Researcher: The target is MerR HTH family regulatory protein, from Lachnospiraceae.
Target sequence: MEKKMTSGEIAEKTGVSQKALRLYDEKGLLKPVGYTEGNYRLYDNESLAVLEKIIALKHVGFTFKGYRD
Starting binder, the first baseline: SRRRRLRDALAEFLRRSPNGNHNEAVLAALALGEEAGSDPEFLRDLREAAEDPNLSPEEIADRFIEIIEEALERARRQQ

The two are predicted to dock like this:
Amino acid sequence: MEKKMTSGEIAEKTGVSQKALRLYDEKGLLKPVGYTEGNYRLYDNESLAVLEKIIALKHVGFTFKGYRD
Amino acid sequence: SRRRRLRDALAEFLRRSPNGNHNEAVLAALALGEEAGSDPEFLRDLREAAEDPNLSPEEIADRFIEIIEEALERARRQQ
């Protein structure tokens, strides 16, 4: 709960791109919990849990969508 | 079919969140259509479907897939 992750760290853990994380922030769908002094976005474990659920669903869709029948 | 399998997975995801966690559902649909990018119609249409009180989880999933397919088609046509 006290550990924070930068966009790069959470992207590495989840496979979600930093571009996608920026879009989610801009659209108010997944907001960072804070910022470093250098203005890098920070995320918490609750953010990570949300992203992991979404990645699981994306794998179902990607597996079927990305190949020709 | 691929569409039906995705629809079933989305409906199950939505049923497991019975309190209407609309932001998670919209975020999931946005991630599935990531190649559509920042298309403003894409996000708006997703939010409208997720917030419609008359739609069941299954109906929302059908709408999400239609919205994703349309957004990806628009993105493809612009290239």
Every structure discussed here, and every verdict on whether an edit helps, hurts or leaves binding unchanged, comes from computation, not from measurement.

Researcher: The first design changes N to Q at position 23, near the start of the binder's second helix. What does one extra carbon in the side chain do?

Modeller: The calculation is neutral on it, so the baseline stays. N23 only grazes G28 and L29 of the target, and Q23 does the same. Both side chains are polar and uncharged, which probably explains why so little shifts at this light contact.

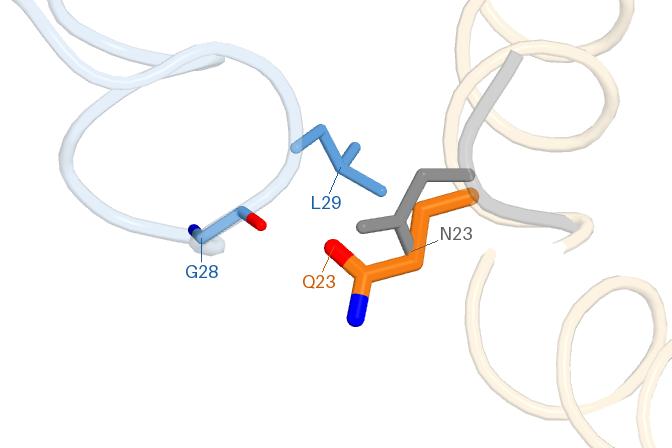
Close-up of N to Q at position 23, with the old side chain in gray, the new one in orange and target residues G28 and L29 in blue. The close-ups each come from a single predicted structure, whose polar contacts are dashed; the description keeps to bonds found in a majority of the models.

Researcher: Next is V to A at position 26, also in helix 2. How does the smaller side chain fare?

Modeller: It is disfavored by the calculation, and the baseline is kept. V26 rests against the target's L29. With A26 the complex is no longer placed with confidence, so there are no new contacts to read. The likely reason is size: alanine offers less nonpolar surface to a leucine.

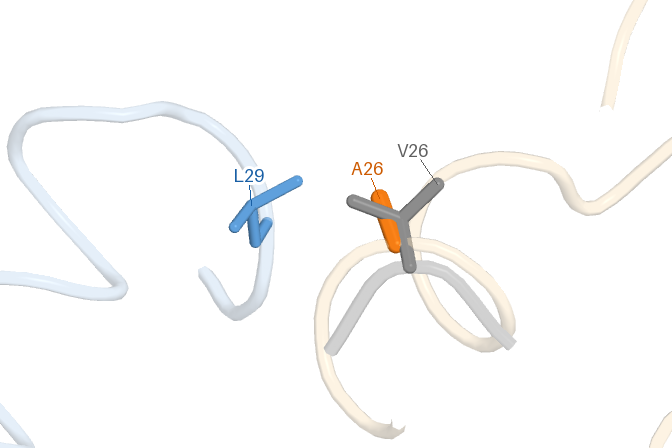
Close-up of V to A at position 26, with target residue L29 drawn.

Researcher: This design carries three edits: R to M at position 5 and F to Y at position 13, both in helix 1, and E to I at position 24 in helix 2. What happens?

Modeller: A large predicted loss, so the baseline is unchanged. Before the edits, F13 lies against the target's K53 and L57, while E24 touches V50 and forms a salt bridge with K53. R5 has no steady contact. The edited complex has no reliable placement. Swapping E24 for isoleucine removes the charge that pairs with K53, a plausible cost, but the three edits came together and the blame can't be divided.

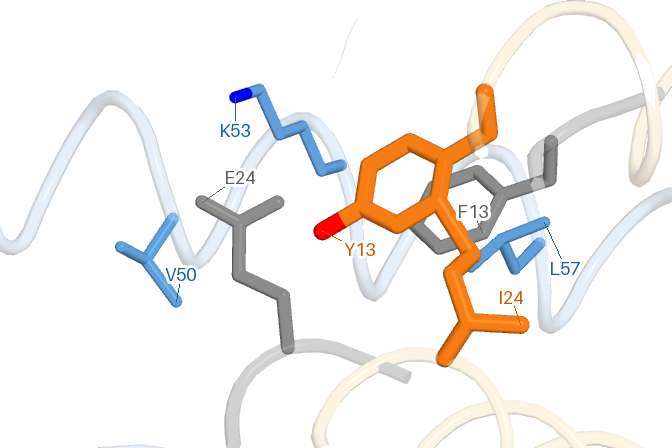
Close-up of F to Y at position 13 and E to I at position 24, with target residues V50, K53 and L57 drawn.

Researcher: Now a single edit in the middle of helix 2, L to H at position 27. Can histidine work there?

Modeller: It is strongly disfavored by the calculation, and the baseline remains. L27 sits among Y24, L29 and I54 of the target, a largely nonpolar group. With H27 the model loses its confident placement of the binder. A polar ring is probably a poor substitute for leucine in such greasy surroundings.

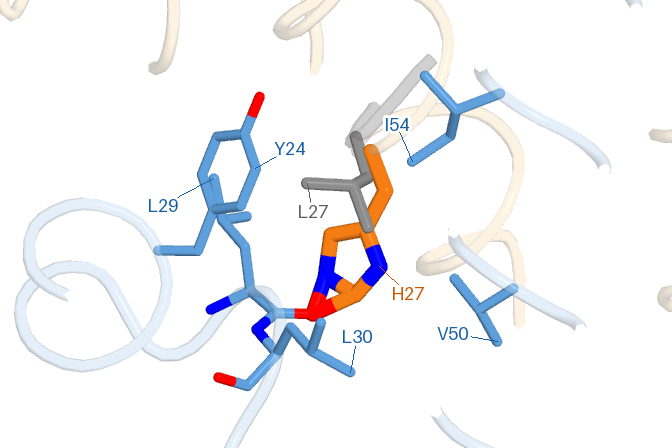
Close-up of L to H at position 27, with target residues Y24, L29, L30, V50 and I54 drawn.

Researcher: One helical turn along, the next design changes L to F at position 30. What does the aromatic ring do?

Modeller: It is strongly favored by the calculation and becomes the new baseline. L30 touches only the target's Y24, whereas F30 reaches L23, Y24 and L29. The larger nonpolar side chain likely covers more of this patch. Other contacts appear too: the binder's L6 meets F64, L43 meets L29, and E34 hydrogen-bonds to Y24.

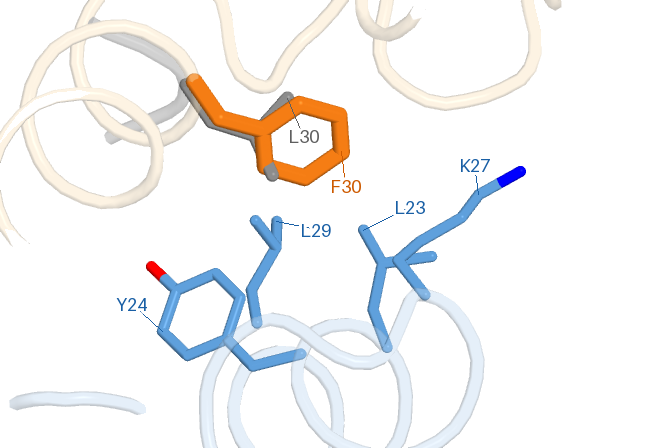
Close-up of L to F at position 30, with target residues L23, Y24, K27 and L29 drawn.

Researcher: With F30 in place, two edits come together: L to M at position 6 in helix 1 and A to L at position 31 in helix 2. Does the added bulk pay?

Modeller: No, the pair brings a large predicted loss, and the F30 design stays as the baseline. M6 gives up L6's contact with F64 and merely brushes L57 and F62. L31 does gain contacts, with Y24, I54 and K58, and A28 now meets I54. However, the hydrogen bond from residue 31's backbone to K58 disappears, as does the one between E34 and Y24. Perhaps leucine is too large for the space alanine fills, though the pair doesn't separate the two effects.

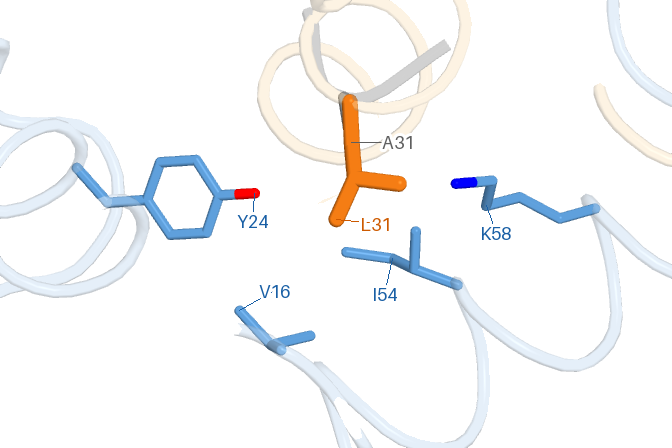
Close-up of A to L at position 31, with target residues V16, Y24, I54 and K58 drawn.

Researcher: N to Q at position 23 was first tried on the starting binder. What does it do on the F30 baseline?

Modeller: There is no predicted change worth acting on, and the baseline holds. As before, either side chain lightly touches G28 and L29. The same result in two backgrounds suggests that this spot is tolerant of a swap between similar polar groups.

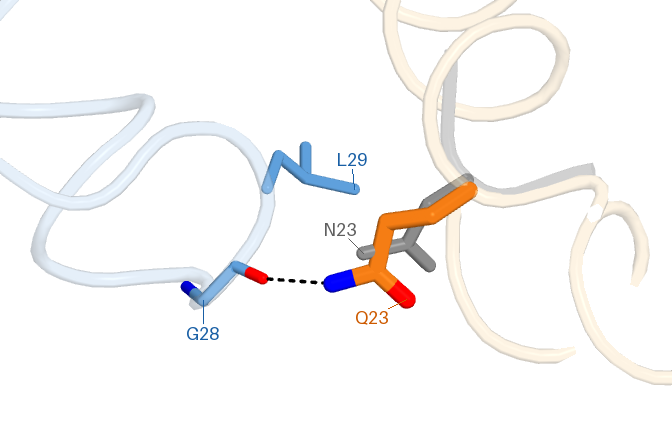
Close-up of N to Q at position 23 on the later baseline, with target residues G28 and L29 drawn.

Researcher: Three edits again: L to F at position 10 in helix 1, with N to M at position 23 and E to R at position 24 in helix 2. How does the set fare?

Modeller: It is strongly disfavored by the calculation, so nothing is carried forward. In the baseline L10 and N23 make only slight contacts, with L57 and with G28 and L29. E24 does more, touching V50 and pairing with K53. The edited complex isn't placed confidently. R24 would set a positive charge near the positive K53, which is a likely problem, but F10 and M23 may share in the loss.

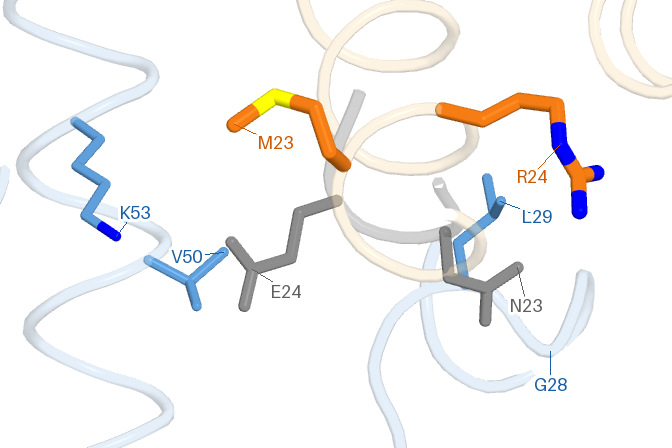
Close-up of N to M at position 23 and E to R at position 24, the variant laid onto the earlier design's pose, with target residues G28, L29, V50 and K53 drawn.

Researcher: L to M at position 6 returns, this time with I to T at position 68 in helix 4. Is the result any different?

Modeller: This time the calculation sees no real difference from the baseline, which stays. L6 and I68 both rest against the target's F64. M6 moves to G61, T68 has no steady contact, and L10 now settles against L57. That new contact may offset what is lost at F64. The outcome also hints that M6 was not the main fault in the earlier pairing with L31.

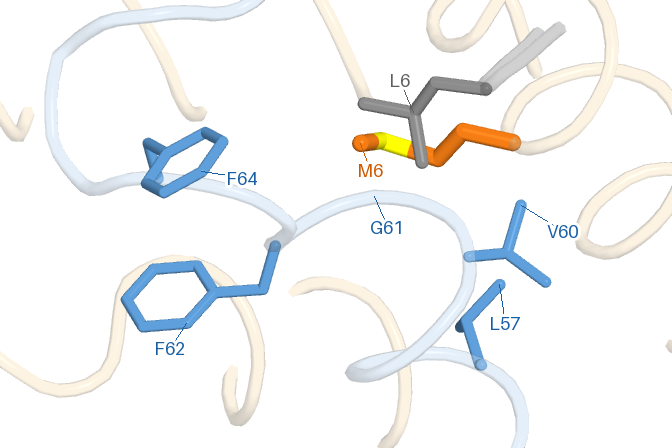
Close-up of L to M at position 6, with target residues L57, V60, G61, F62 and F64 drawn.

Researcher: Back to helix 2, with F to Y at position 30 and L to G at position 32. What do they do together?

Modeller: The pair is a large predicted loss, and the baseline keeps F30 and L32. F30 covers L23, Y24 and L29, while L32 lies along K58. With both edits, the confident placement is gone. Y30 puts a polar hydroxyl into a mostly nonpolar patch and G32 has no side chain to offer, so either could be responsible.

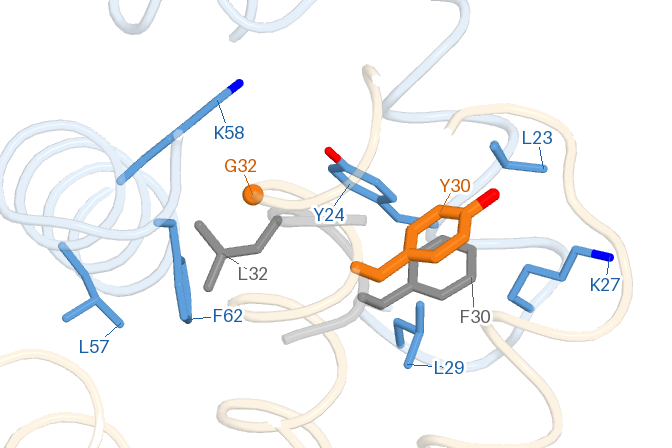
Close-up of F to Y at position 30 and L to G at position 32, with target residues L23, Y24, K27, L29, L57, K58 and F62 drawn.

Researcher: Now a conservative edit in helix 1, R to K at position 5. Does it register?

Modeller: Hardly: the predicted binding is about level, and the baseline is retained. R5 has no steady partner on the target, and K5 just skims V60. L6 also picks up a contact with G61. The positive charge is preserved, which fits the flat result.

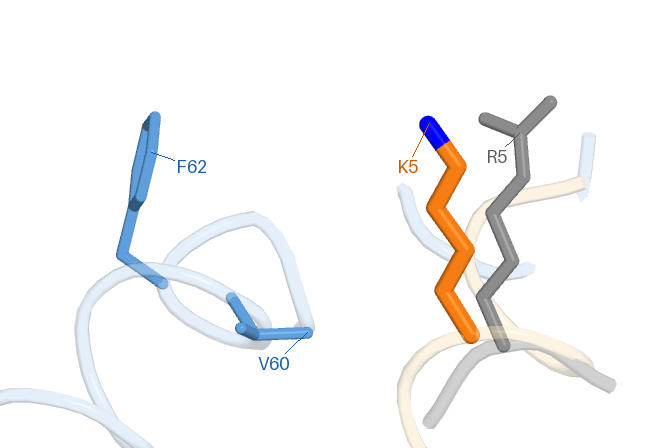
Close-up of R to K at position 5, with target residues V60 and F62 drawn.

Researcher: Position 27 comes up again, with L to Y. Does a large aromatic ring suit it better than histidine did?

Modeller: It doesn't; Y27 is strongly disfavored by the calculation, and L27 stays in the baseline. The leucine's contacts with Y24, L29 and I54 give way to a complex the model can't place with confidence. Tyrosine and histidine differ in size but both bring a polar group, which may be what this nonpolar site rejects. Tyrosine's bulk could also matter.

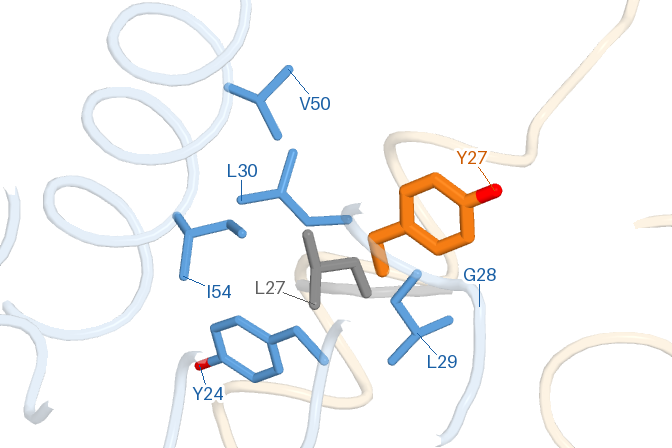
Close-up of L to Y at position 27, with target residues Y24, G28, L29, L30, V50 and I54 drawn.

Researcher: The next design joins R to Y at position 2, near the start of helix 1, with V to D at position 26 in helix 2. What is the verdict?

Modeller: A large predicted loss, and the baseline is untouched. R2 lies against the target's Y67 and V26 against L29, but the edited complex has no dependable arrangement. A charged aspartate facing L29 is a likely culprit, in line with the loss seen for A26 alone. The share due to Y2 remains unknown.

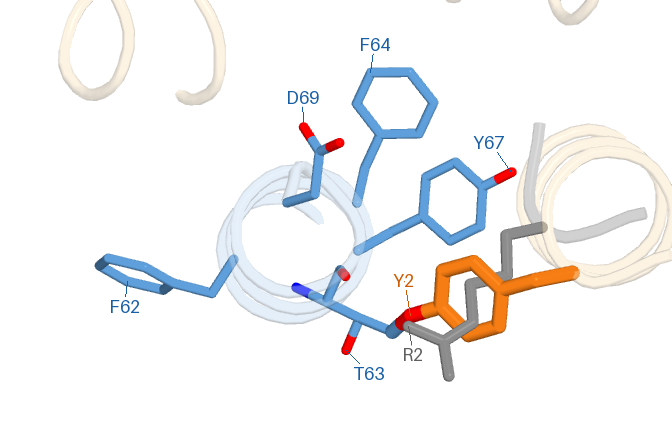
Close-up of R to Y at position 2, with target residues F62, T63, F64, Y67 and D69 drawn.

Researcher: Three edits alter charge here: R to E at position 2, R to D at position 5, and E to L at position 24. How does the design do?

Modeller: It is strongly disfavored by the calculation, leaving the baseline as it was. R2's contact with Y67 and E24's contacts with V50 and K53 can't be traced in the new complex, which isn't confidently placed. L24 can't form the salt bridge with K53, a probable cost. The two new acids in helix 1 may add to it, and the design doesn't tell them apart.

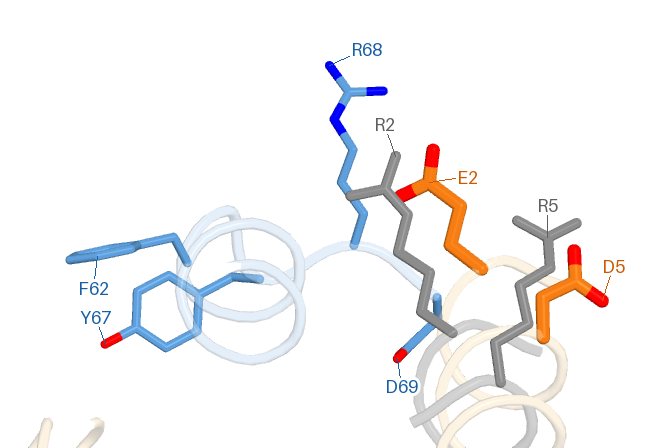
Close-up of R to E at position 2 and R to D at position 5, with target residues F62, Y67, R68 and D69 drawn.

Researcher: A small edit in helix 4 follows: E to D at position 69. Does the shorter acid matter?

Modeller: Not noticeably; the calculation rates the two about equal, and the baseline stays. E69 touches the target's F64, and D69 of the binder has no steady contact. Losing that touch at no clear predicted cost suggests it contributes little.

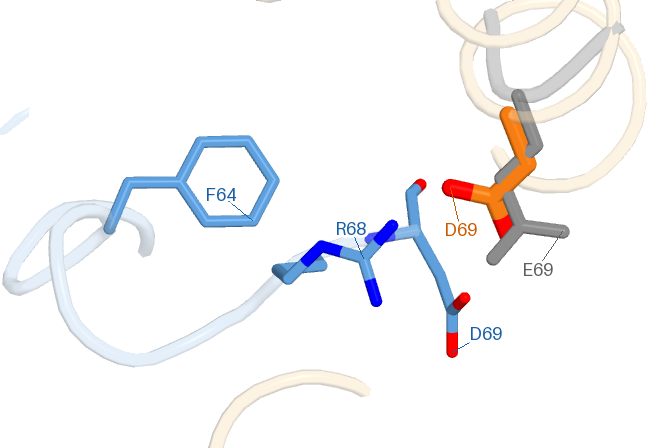
Close-up of E to D at position 69, with target residues F64, R68 and D69 drawn.

Researcher: Position 2 is now edited alone, R to M. What does losing the charge do?

Modeller: The prediction is essentially unchanged, so R2 remains in the baseline. The contact moves from Y67 to F64, while L6 and E69 both lose their contacts with F64. Methionine is flexible and nonpolar, so it can plausibly take over at that phenylalanine, with one contact replacing others.

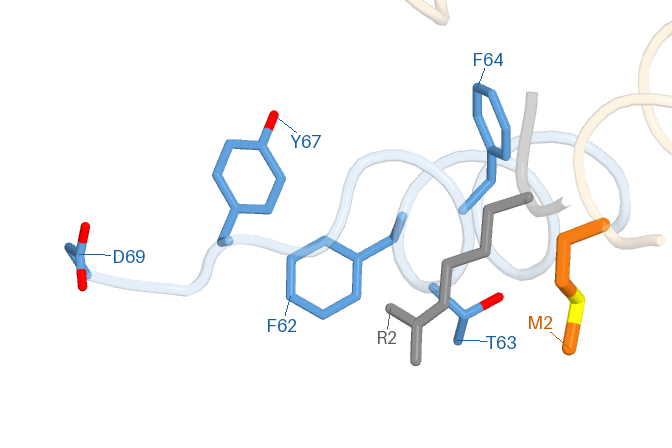
Close-up of R to M at position 2, with target residues F62, T63, F64, Y67 and D69 drawn.

Researcher: Two edits at opposite ends of the binder: L to Q at position 6 in helix 1 and A to Y at position 75 in helix 4. Where does this land?

Modeller: The pair is favored by the calculation and becomes the baseline. The contacts don't explain why. L6 leaves F64, Q6 finds no steady partner, E69 also lets go of F64, and residue 75 touches nothing on the target before or after. The predicted gain belongs to the pair, since neither edit is tested alone.

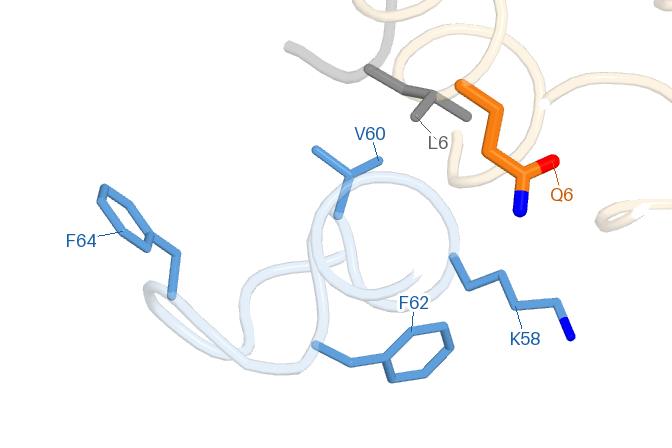
Close-up of L to Q at position 6, with target residues K58, V60, F62 and F64 drawn.

Researcher: On that baseline come three edits in helix 1: R to L at position 5, F to M at position 13, and R to E at position 16. What changes?

Modeller: There is a further predicted gain, and this design becomes the baseline. R5 gives up a salt bridge with the target's D69, and L5 rests against V60 instead, a sensible nonpolar match. M13 loses F13's contact with K53, and residue 16 has no steady contact either way. Nearby, R2 now hydrogen-bonds to the backbone of K58, and Q6 to the backbone of L57 while also lying against that leucine. Which of the three edits matters most is not resolved.

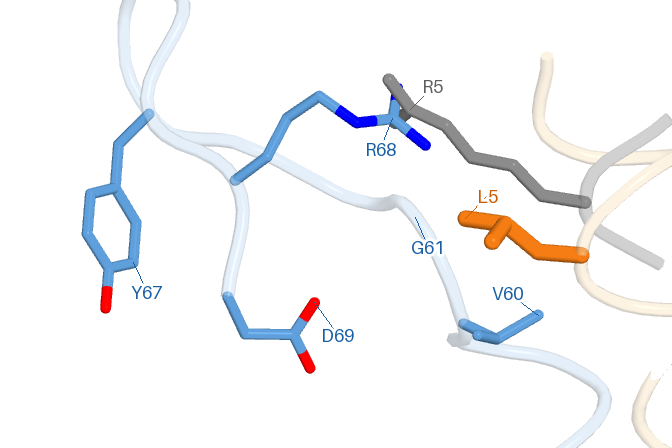
Close-up of R to L at position 5, with target residues V60, G61, Y67, R68 and D69 drawn.

Researcher: Which design is best overall, and how does it differ from the starting binder?

Modeller: It is this last baseline, with L5, Q6, M13, E16, F30 and Y75, and it is strongly favored over the start by the calculation.
Best design: SRRRLQRDALAEMLRESPNGNHNEAVLAAFALGEEAGSDPEFLRDLREAAEDPNLSPEEIADRFIEIIEEALERYRRQQ

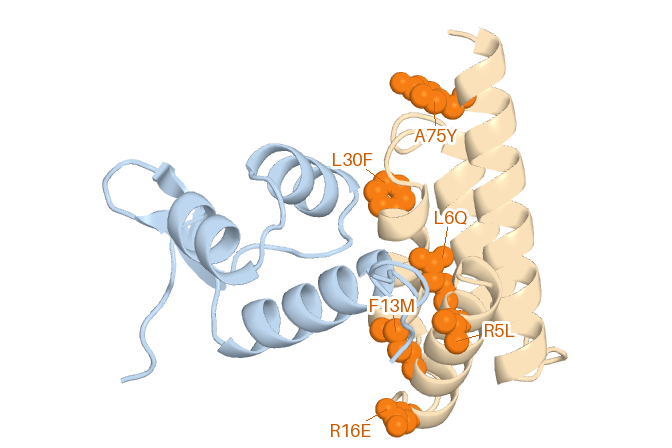
The whole final complex, with the target in pale blue, the binder in pale orange and the side chains that differ from the start shown as orange spheres.

Researcher: What, then, does this target want from a binder?

Modeller: Above all, the predictions favor a nonpolar face on helix 2. Position 27 should stay leucine, set among Y24, L29 and I54, since histidine and tyrosine each fail there alone. Position 30 favors phenylalanine over leucine; tyrosine looks risky, though it was tried only alongside G32. Position 26 favors valine over alanine against L29, and aspartate appears only in a losing pair.

Around that core, charge should complement the target's lysines. E24 pairs with K53, and every design that replaces it is predicted to lose, though always with other edits present. E34 pairs with K58 and was never varied, so its importance is inferred from contacts alone.

Helix 1 is more forgiving. In the best design L5 meets V60, while R2 and Q6 reach the backbones of K58 and L57, but those gains came with grouped edits. Positions 23 and 69 accept close relatives at no clear predicted cost. What the predictions advise against is polar groups at position 27, trimming V26, and giving up the acid at position 24 without testing that edit by itself.